# An antibody Fv against a YCII-related domain-containing protein

An arginine sits just ahead of a proline in a helical stretch of the target, a YCII-related domain-containing protein. Its long, positively charged side chain can form salt bridges and hydrogen bonds or lie against an aromatic ring, and its neighbors along the chain are a mixture of polar and hydrophobic residues.

Target sequence: MKNIFIAVLTYKKSLEEVSKFRPEHLDFLETYYKSGKFIVSGRQTPPEGGIIIANNVTREELESILKEDPFYKNELADFKILEFTPAKYAEEFEKFVK

Starting Fv: VH: EVQLVQSGAEVKKPGESLKISCKGSGYDFEDFFIAWVRQMPGKGLEWMGMIDIGYPYARYSPSFQGQVTISADKSITTAYLQWSSLKASDTAMYYCARDSDQGRGGYDYWGQGTLVTVSS VL: DIVMTQTPLSSPVTLGQPASISCRSSQSLLNKYGNTYLSWLQQRPGQPPRLLIYKVSNRFSGVPDRFSGSGAGTDFTLKISRVEAEDVGVYYCMQAKQYPNTFGGGTKVEIK

Predicted starting complex, target first:
Amino acid sequence: MKNIFIAVLTYKKSLEEVSKFRPEHLDFLETYYKSGKFIVSGRQTPPEGGIIIANNVTREELESILKEDPFYKNELADFKILEFTPAKYAEEFEKFVK
Amino acid sequence: EVQLVQSGAEVKKPGESLKISCKGSGYDFEDFFIAWVRQMPGKGLEWMGMIDIGYPYARYSPSFQGQVTISADKSITTAYLQWSSLKASDTAMYYCARDSDQGRGGYDYWGQGTLVTVSS
Amino acid sequence: DIVMTQTPLSSPVTLGQPASISCRSSQSLLNKYGNTYLSWLQQRPGQPPRLLIYKVSNRFSGVPDRFSGSGAGTDFTLKISRVEAEDVGVYYCMQAKQYPNTFGGGTKVEIK
Repeated sequence: MKNIFIAVLTYKKSLEEVSKFRPEHLDFLETYYKSGKFIVSGRQTPPEGGIIIANNVTREELESILKEDPFYKNELADFKILEFTPAKYAEEFEKFVK
Repeated sequence: EVQLVQSGAEVKKPGESLKISCKGSGYDFEDFFIAWVRQMPGKGLEWMGMIDIGYPYARYSPSFQGQVTISADKSITTAYLQWSSLKASDTAMYYCARDSDQGRGGYDYWGQGTLVTVSS
Repeated sequence: DIVMTQTPLSSPVTLGQPASISCRSSQSLLNKYGNTYLSWLQQRPGQPPRLLIYKVSNRFSGVPDRFSGSGAGTDFTLKISRVEAEDVGVYYCMQAKQYPNTFGGGTKVEIK
């Protein structure tokens, strides 16, 4: 059973300032989608931040990866990591937890 | 089905204002960027600028900065291009395009174009 | 601004024969994340542009496999392996490495 990580990003600059770095942020995400470490990501509703869901990492590895994010590097968001062991999941989600 | 439907052709005089529209449907409008592209008669394509709908935040080519305003209304899934004072040199076809790569140029769906004619 | 230069300006081609279009950028389109944001568009007479190729070589959905893209750095090529009547139009390359995005000047493909 693999642990799932949730990185909760909370913007600390205006949406205008955050938007300037969004293309590079998306390039960063693609790197880790390709390596199989990021499962899903998106903007919060309302748009106060973002969420990245990951597996196939240690907590320490994820902390290091998140420091590569342009949103971290340019001080646009605070990052909080939540970690949990899946207890229940939809059938199609099994590939991320086993 | 993804569609971008633009407002109809316009015939205007120099000095008049104009706002043309691009309505998106068949997808989550605020998750994508909309770019505006000018094509002057018999000429190639010119990138005017784009808007990150979700914020919103507009960027402009230096050639168009201060000449036009790009905006959007998420509640009716519509992006806009507007002039406060048209010039004869604004006569052109104007296209909107969706950027599926969210700022990285995957312009996968295009509107049908809006012909703007500015003459006295 | 990144200048995009296309050659040839016009490419008359015999039906069923190949066509090759070159696009050169004034600087490398490879970004620091290893992505190259170079696209090819087709504009048929009287129609809006449509996407053919994105990220150098990825064919967009519904685009026939006679279209292929290649290249790296500053030099890129669109090839049509066997030109059909429906391929008549103007082809543009476009870079999205940086703002403003910029287009090549276009290459007109026509049947001779």

All structures and binding effects described here were predicted by computation, and none was measured. HC and LC mark the binder's heavy and light chains, and numbering runs sequentially along each chain rather than following an antibody scheme. Each candidate was made from, and compared with, the best design up to that point, called the parent sequence.

## The heavy-chain loops and their light-chain neighbors

The first candidate carried HC Y57K in CDR-H2. The starting Fv had no reliable placement on the target, so the tyrosine had no assignable partners. The prediction was a regression from the parent sequence. The placement stayed uncertain with lysine, leaving no contacts to explain the loss.

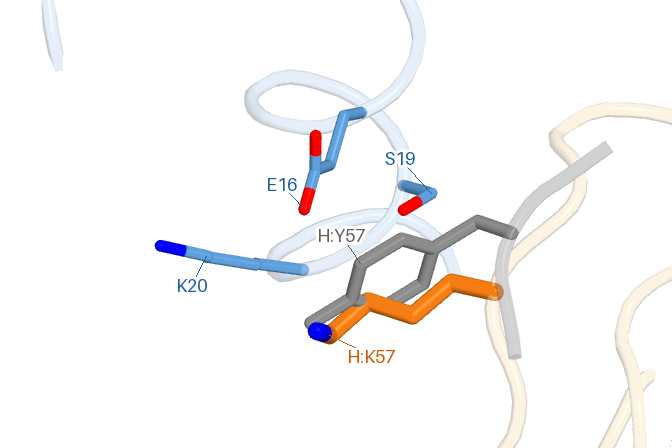
HC Y57K near target Glu16, Ser19 and Lys20, with the old side chain in gray, the new one in orange and target residues in blue. In every panel, a dashed line is a polar contact in that particular model; a bond that most other predictions lack is treated as absent in the text.

The next candidate combined HC D101T in CDR-H3 with LC K55S in CDR-L2, exchanging two charged residues of unknown contacts for small hydroxyl-bearing ones. The computed effect on binding was a reduction. No dependable pose emerged, and the cost could not be assigned to either mutation.

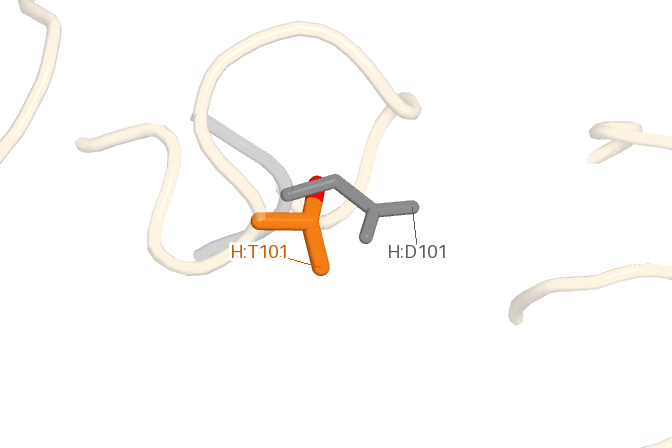
HC D101T, with no target residue near enough to be drawn.

HC Y55M replaced another CDR-H2 tyrosine of undefined contacts with a flexible, nonpolar side chain. When it was introduced, the modelled complex was about as tight as before. The Fv still had no settled position, and the mutation was not kept.

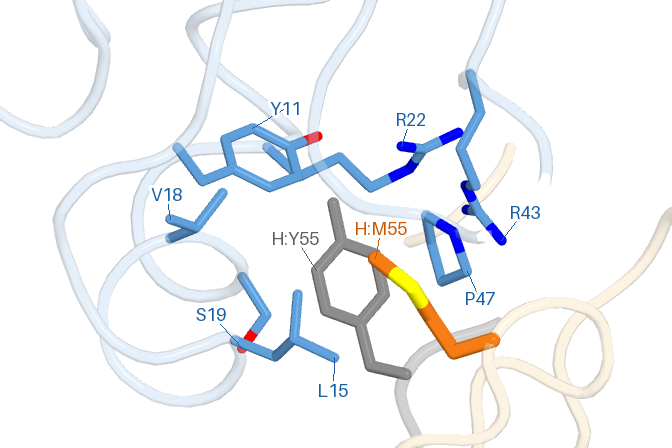
HC Y55M among target Tyr11, Leu15, Val18, Ser19, Arg22, Arg43 and Pro47.

HC Y55R came together with LC Y37A in CDR-L1, removing two rings whose partners were likewise undefined. The pair rendered the binder less potent in the prediction. Either the added charge or the lost aromatic surface could have mattered, but there was no trustworthy pose to judge from.

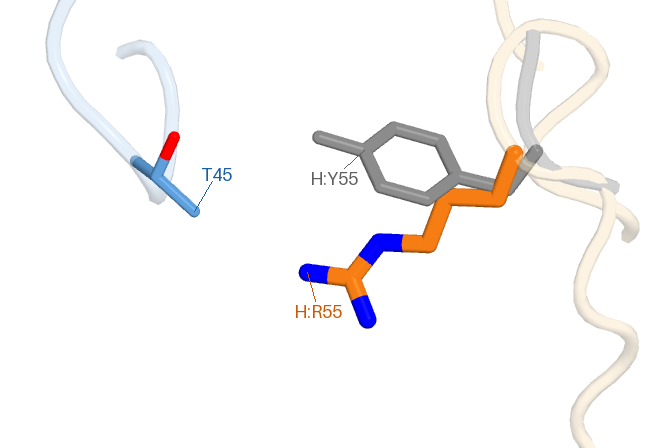
HC Y55R near target Thr45, with the old binder laid onto the new pose.

HC F33Y in CDR-H1 was then paired with HC Y55M, again on the starting sequence, where neither old ring had defined contacts. The predicted result was strongly favorable, and this candidate became the parent sequence.

There was now an interface to read. HC Tyr33 made a hydrogen bond to target Arg22, and HC Met55 lay against target Leu15, Arg43 and Pro47. Since Y55M alone had been neutral, F33Y made the difference in that background, plausibly because its hydroxyl offered the arginine an acceptor that phenylalanine lacks. Whether it needed the methionine to do so was not tested.

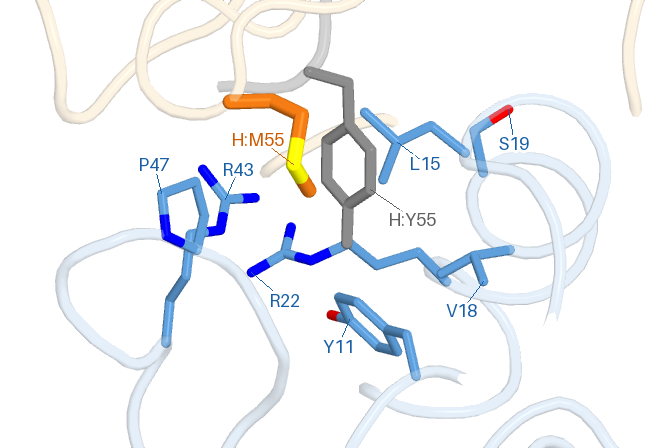
HC Y55M in this candidate, surrounded by target Tyr11, Leu15, Val18, Ser19, Arg22, Arg43 and Pro47.

## The surfaces around target Arg43 and Asp27

HC G54F and HC M55F put adjacent rings into CDR-H2. The glycine had only grazed target Arg43 and Pro47, while the methionine had rested on those residues and Leu15. This candidate was computed to be a large regression from the parent sequence.

HC Phe54 took over the contacts with target Arg43 and Pro47, leaving HC Phe55 with only Leu15. HC Tyr57 also came away from target Leu15, and LC Tyr99 from target Pro23. A loss reaching into the other chain suggested that the added bulk had shifted the seating of the Fv.

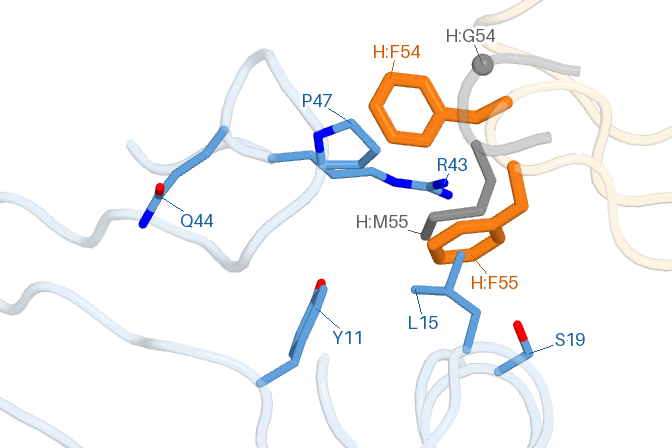
HC G54F and M55F with target Tyr11, Leu15, Ser19, Arg43, Gln44 and Pro47.

HC R104Y and LC Y37R traded residue types between CDR-H3 and CDR-L1. HC Arg104 had lain along target Pro23 and Leu26 and formed a salt bridge with Asp27, while LC Tyr37 had both touched and hydrogen-bonded to that aspartate. The predicted effect on binding was a large reduction. The Fv no longer had a reliable pose. Probably the groups around target Asp27 depended on their exact geometry, so that an arginine on another loop was no substitute, although neither mutation was tried alone.

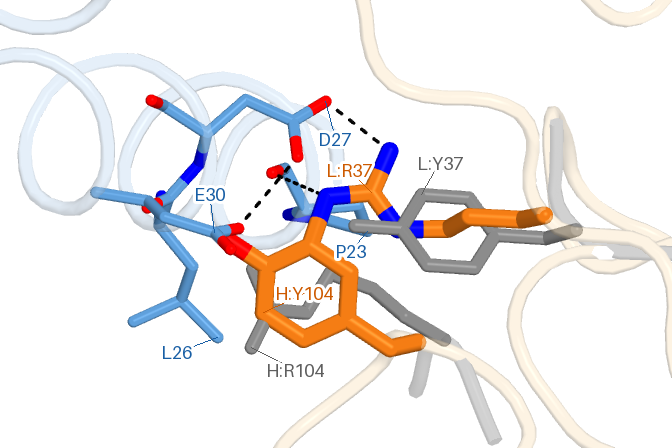
HC R104Y and LC Y37R with target Pro23, Leu26, Asp27 and Glu30.

HC G54E placed an acid where the glycine had brushed target Arg43 and Pro47. With glutamate there, the modelled complex was weaker. HC Glu54 did form a salt bridge with target Arg43, but the pairing may not have repaid the cost of stripping water from the charges or of losing glycine's backbone freedom.

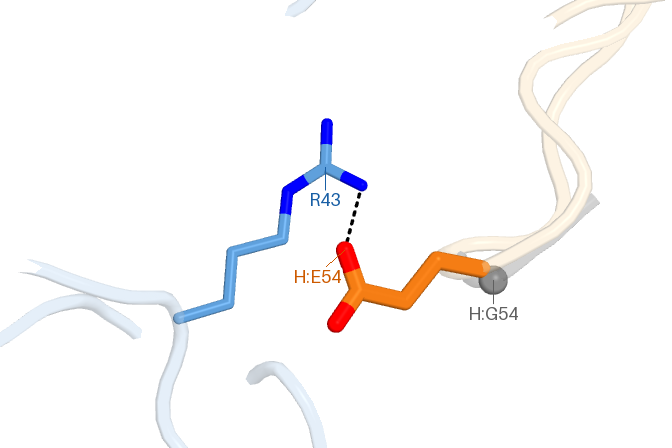
HC G54E beside target Arg43.

HC G54D put the shorter acid at the same lightly contacting position. It left the binder less potent by prediction. HC Asp54 also paired with target Arg43, while LC Tyr99 lost its contact with target Pro23. With both acids and the phenylalanine-containing candidate faring worse, the simplest inference was that this loop needed glycine's small size or flexibility.

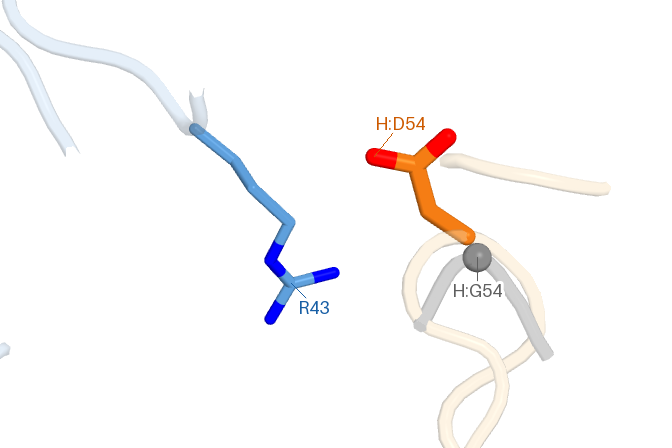
HC G54D beside target Arg43.

HC G103M in CDR-H3 was combined with LC N35L in CDR-L1. The glycine had made only glancing contact with target Pro23, and the asparagine had hydrogen-bonded to target Asp27. The computed outcome was favorable, and both mutations entered the parent sequence.

LC Leu35 rested against target Asp27 and Glu30, whereas HC Met103 found no lasting partner. Elsewhere, HC Asp101 gained a salt bridge to target Arg22 and contact with Leu26, and HC Arg59 gained a hydrogen bond to the backbone of target Ser19. In exchange, HC Tyr33 lost its bond to target Arg22, HC Met55 left target Pro47, and HC Tyr57 left target Leu15. The benefit may have come from this broader resettling, and neither mutation could be credited alone.

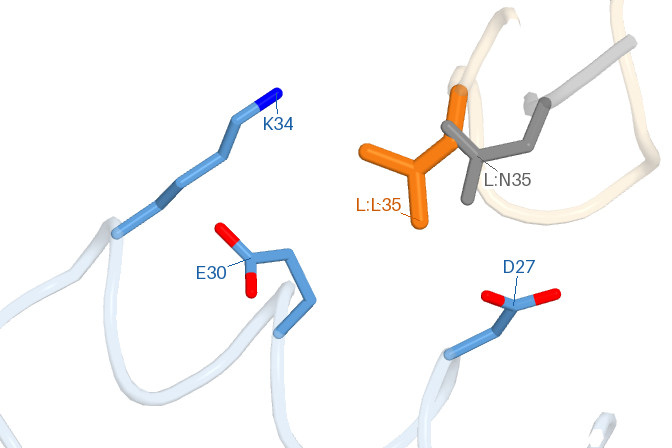
LC N35L with target Asp27, Glu30 and Lys34.

## CDR-H2 and the patch around target Leu15 and Arg22

HC D52Y replaced an aspartate that had formed a salt bridge with target Arg43. Against the new parent sequence, it was a predicted step backward. HC Tyr52 leaned on target Arg22 and hydrogen-bonded to it, and HC Tyr33 regained its own bond there. HC Asp31 picked up target Arg43, while HC Met55 lost that arginine and touched target Tyr11. These new contacts apparently did not make up for a compact carboxylate well placed near the target's arginines.

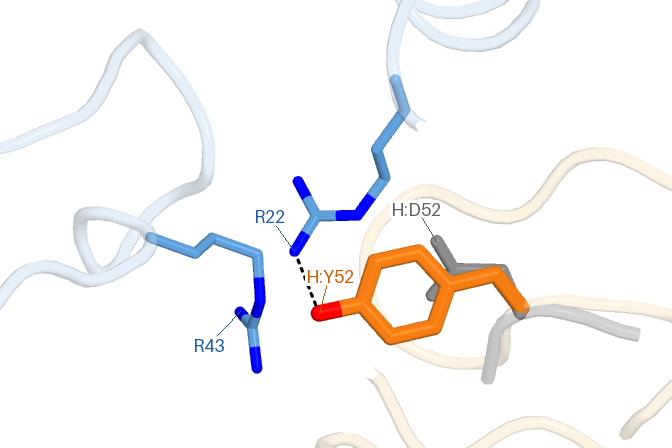
HC D52Y with target Arg22 and Arg43.

HC M55W enlarged the side chain that had sat against target Leu15 and Arg43. Its effect on modelled binding was a reduction. The tryptophan kept those partners and added target Tyr11 and Val18, so the contacts alone did not explain the result. A rigid indole may have fitted the patch less comfortably than methionine, which can bend to follow a surface.

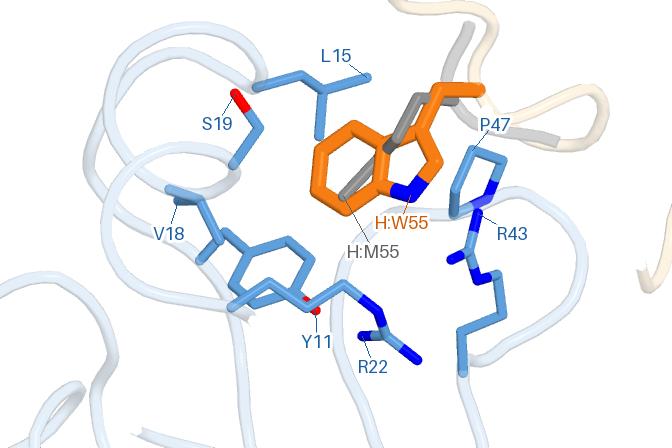
HC M55W among target Tyr11, Leu15, Val18, Ser19, Arg22, Arg43 and Pro47.

HC M55Y and LC L35N restored two starting residues. The methionine had touched target Leu15 and Arg43, and the leucine target Asp27 and Glu30. When both were reverted, the predicted complex was weaker.

HC Tyr55 hydrogen-bonded to target Tyr11 and spread over Leu15, Ser19, Arg22, Arg43 and Pro47. LC Asn35 made hydrogen bonds to target Asp27 and Lys34, while LC Tyr33 lost contact with target Thr31. The added bonds may have done little more than replace bonds to water. The cost could not be divided between the mutations, and tyrosine and methionine at HC 55 had performed alike in the starting background.

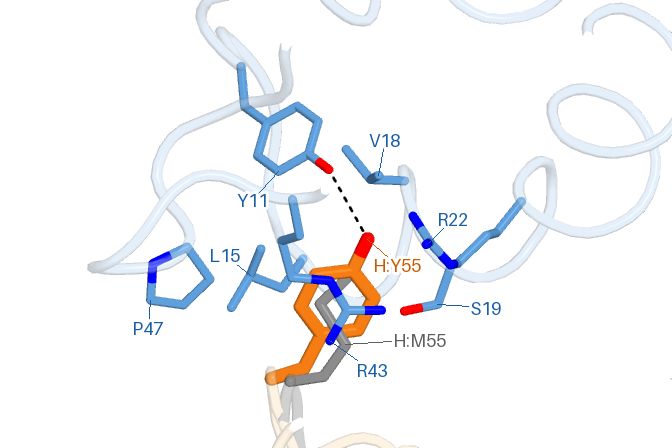
HC M55Y among target Tyr11, Leu15, Val18, Ser19, Arg22, Arg43 and Pro47.

## CDR-L1 at target Asp27

LC N31H changed an asparagine that had hydrogen-bonded to target Asp27. This single mutation rendered the binder far less potent in the computation. The histidine still touched the aspartate but made no hydrogen bond, and LC Lys55 lost its salt bridge with target Glu30. The larger ring probably could not put a donor where the amide had, and may have displaced the neighboring light-chain surface.

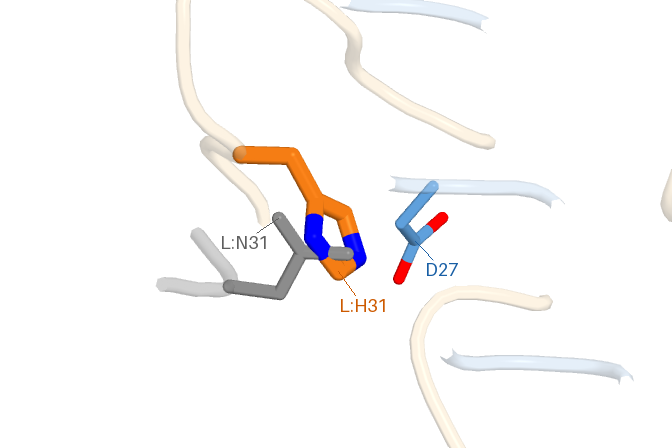
LC N31H beside target Asp27.

## The flanks of the heavy-chain site

HC D31N removed a negative charge from CDR-H1, at a residue with no persistent target contact. The prediction was favorable, and the mutation joined the parent sequence. HC Asn31 had no regular partner either, but HC Tyr33 recovered its hydrogen bond to target Arg22 and HC Met55 reached target Val18. The effect therefore looked indirect, perhaps a change in local charge or loop shape that let nearby residues settle better.

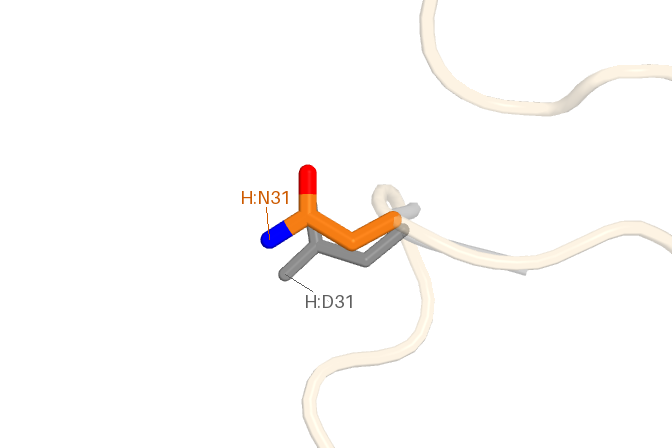
HC D31N, with no target residue close enough to be shown.

HC Y57G removed a ring that had lain over target Glu16 and Ser19. The computed result was a regression from the parent sequence. The glycine held no stable contact, and although HC Pro56 now touched target Leu15, HC Met55 lost target Val18. The ring likely both covered the helix and supported the loop, which would also fit the earlier loss with lysine here.

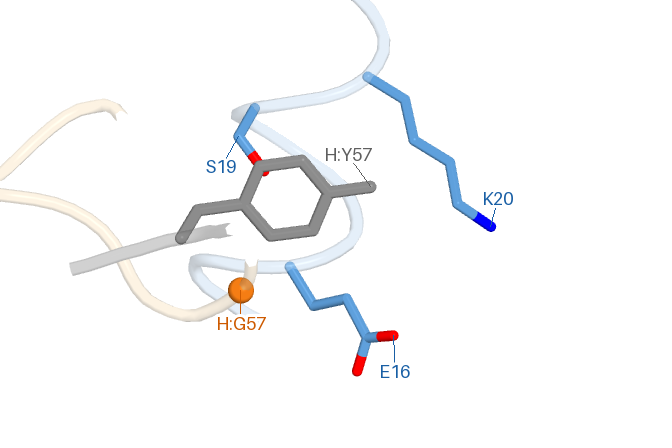
HC Y57G near target Glu16, Ser19 and Lys20.

## The whole interface

The best design overall carried HC D31N, F33Y, Y55M and G103M together with LC N35L. It was predicted to bind far better than the starting Fv, and its interface was modelled with confidence.

Final Fv: VH: EVQLVQSGAEVKKPGESLKISCKGSGYDFENFYIAWVRQMPGKGLEWMGMIDIGMPYARYSPSFQGQVTISADKSITTAYLQWSSLKASDTAMYYCARDSDQMRGGYDYWGQGTLVTVSS VL: DIVMTQTPLSSPVTLGQPASISCRSSQSLLNKYGLTYLSWLQQRPGQPPRLLIYKVSNRFSGVPDRFSGSGAGTDFTLKISRVEAEDVGVYYCMQAKQYPNTFGGGTKVEIK

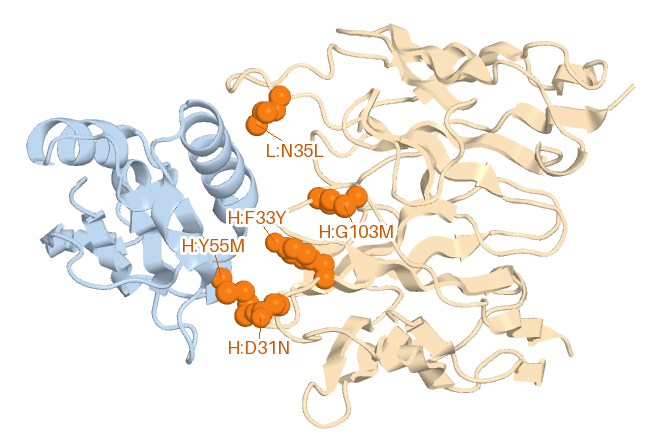
The whole final complex, with the target in pale blue, the binder in pale orange and side chains that differ from the start as orange spheres.

On the heavy-chain side, the predictions favored carboxylates and a hydroxyl facing the target's arginines. HC Asp52 paired with target Arg22 and Arg43, HC Asp101 paired with Arg22 while touching Leu26, and HC Tyr33 hydrogen-bonded to Arg22. Beside them, a flexible methionine at HC 55 covered target Leu15, Val18 and Arg43, the ring of HC Tyr57 lay over Glu16 and Ser19, and HC Arg59 reached the Ser19 backbone. Glycine was preferred at HC 54, and a neutral amide over an acid at HC 31.

Around target Asp27, they favored accurately placed donors and positive charge, supplied by LC Asn31, LC Tyr37 and HC Arg104, with LC Tyr33 and LC Leu35 providing nonpolar cover. LC Lys32 and LC Lys55 paired with target Glu24 and Glu30, respectively, and LC Tyr99 rested on target Pro23.

The predictions argued most strongly against disturbing the partners of target Asp27 or putting rings at both HC 54 and 55. They also disfavored acids at HC 54, tryptophan at HC 55, tyrosine in place of HC Asp52 and loss of the HC Tyr57 ring. On this target, an added salt bridge or a broader contact often counted for less in predicted binding than keeping the existing polar partners in position.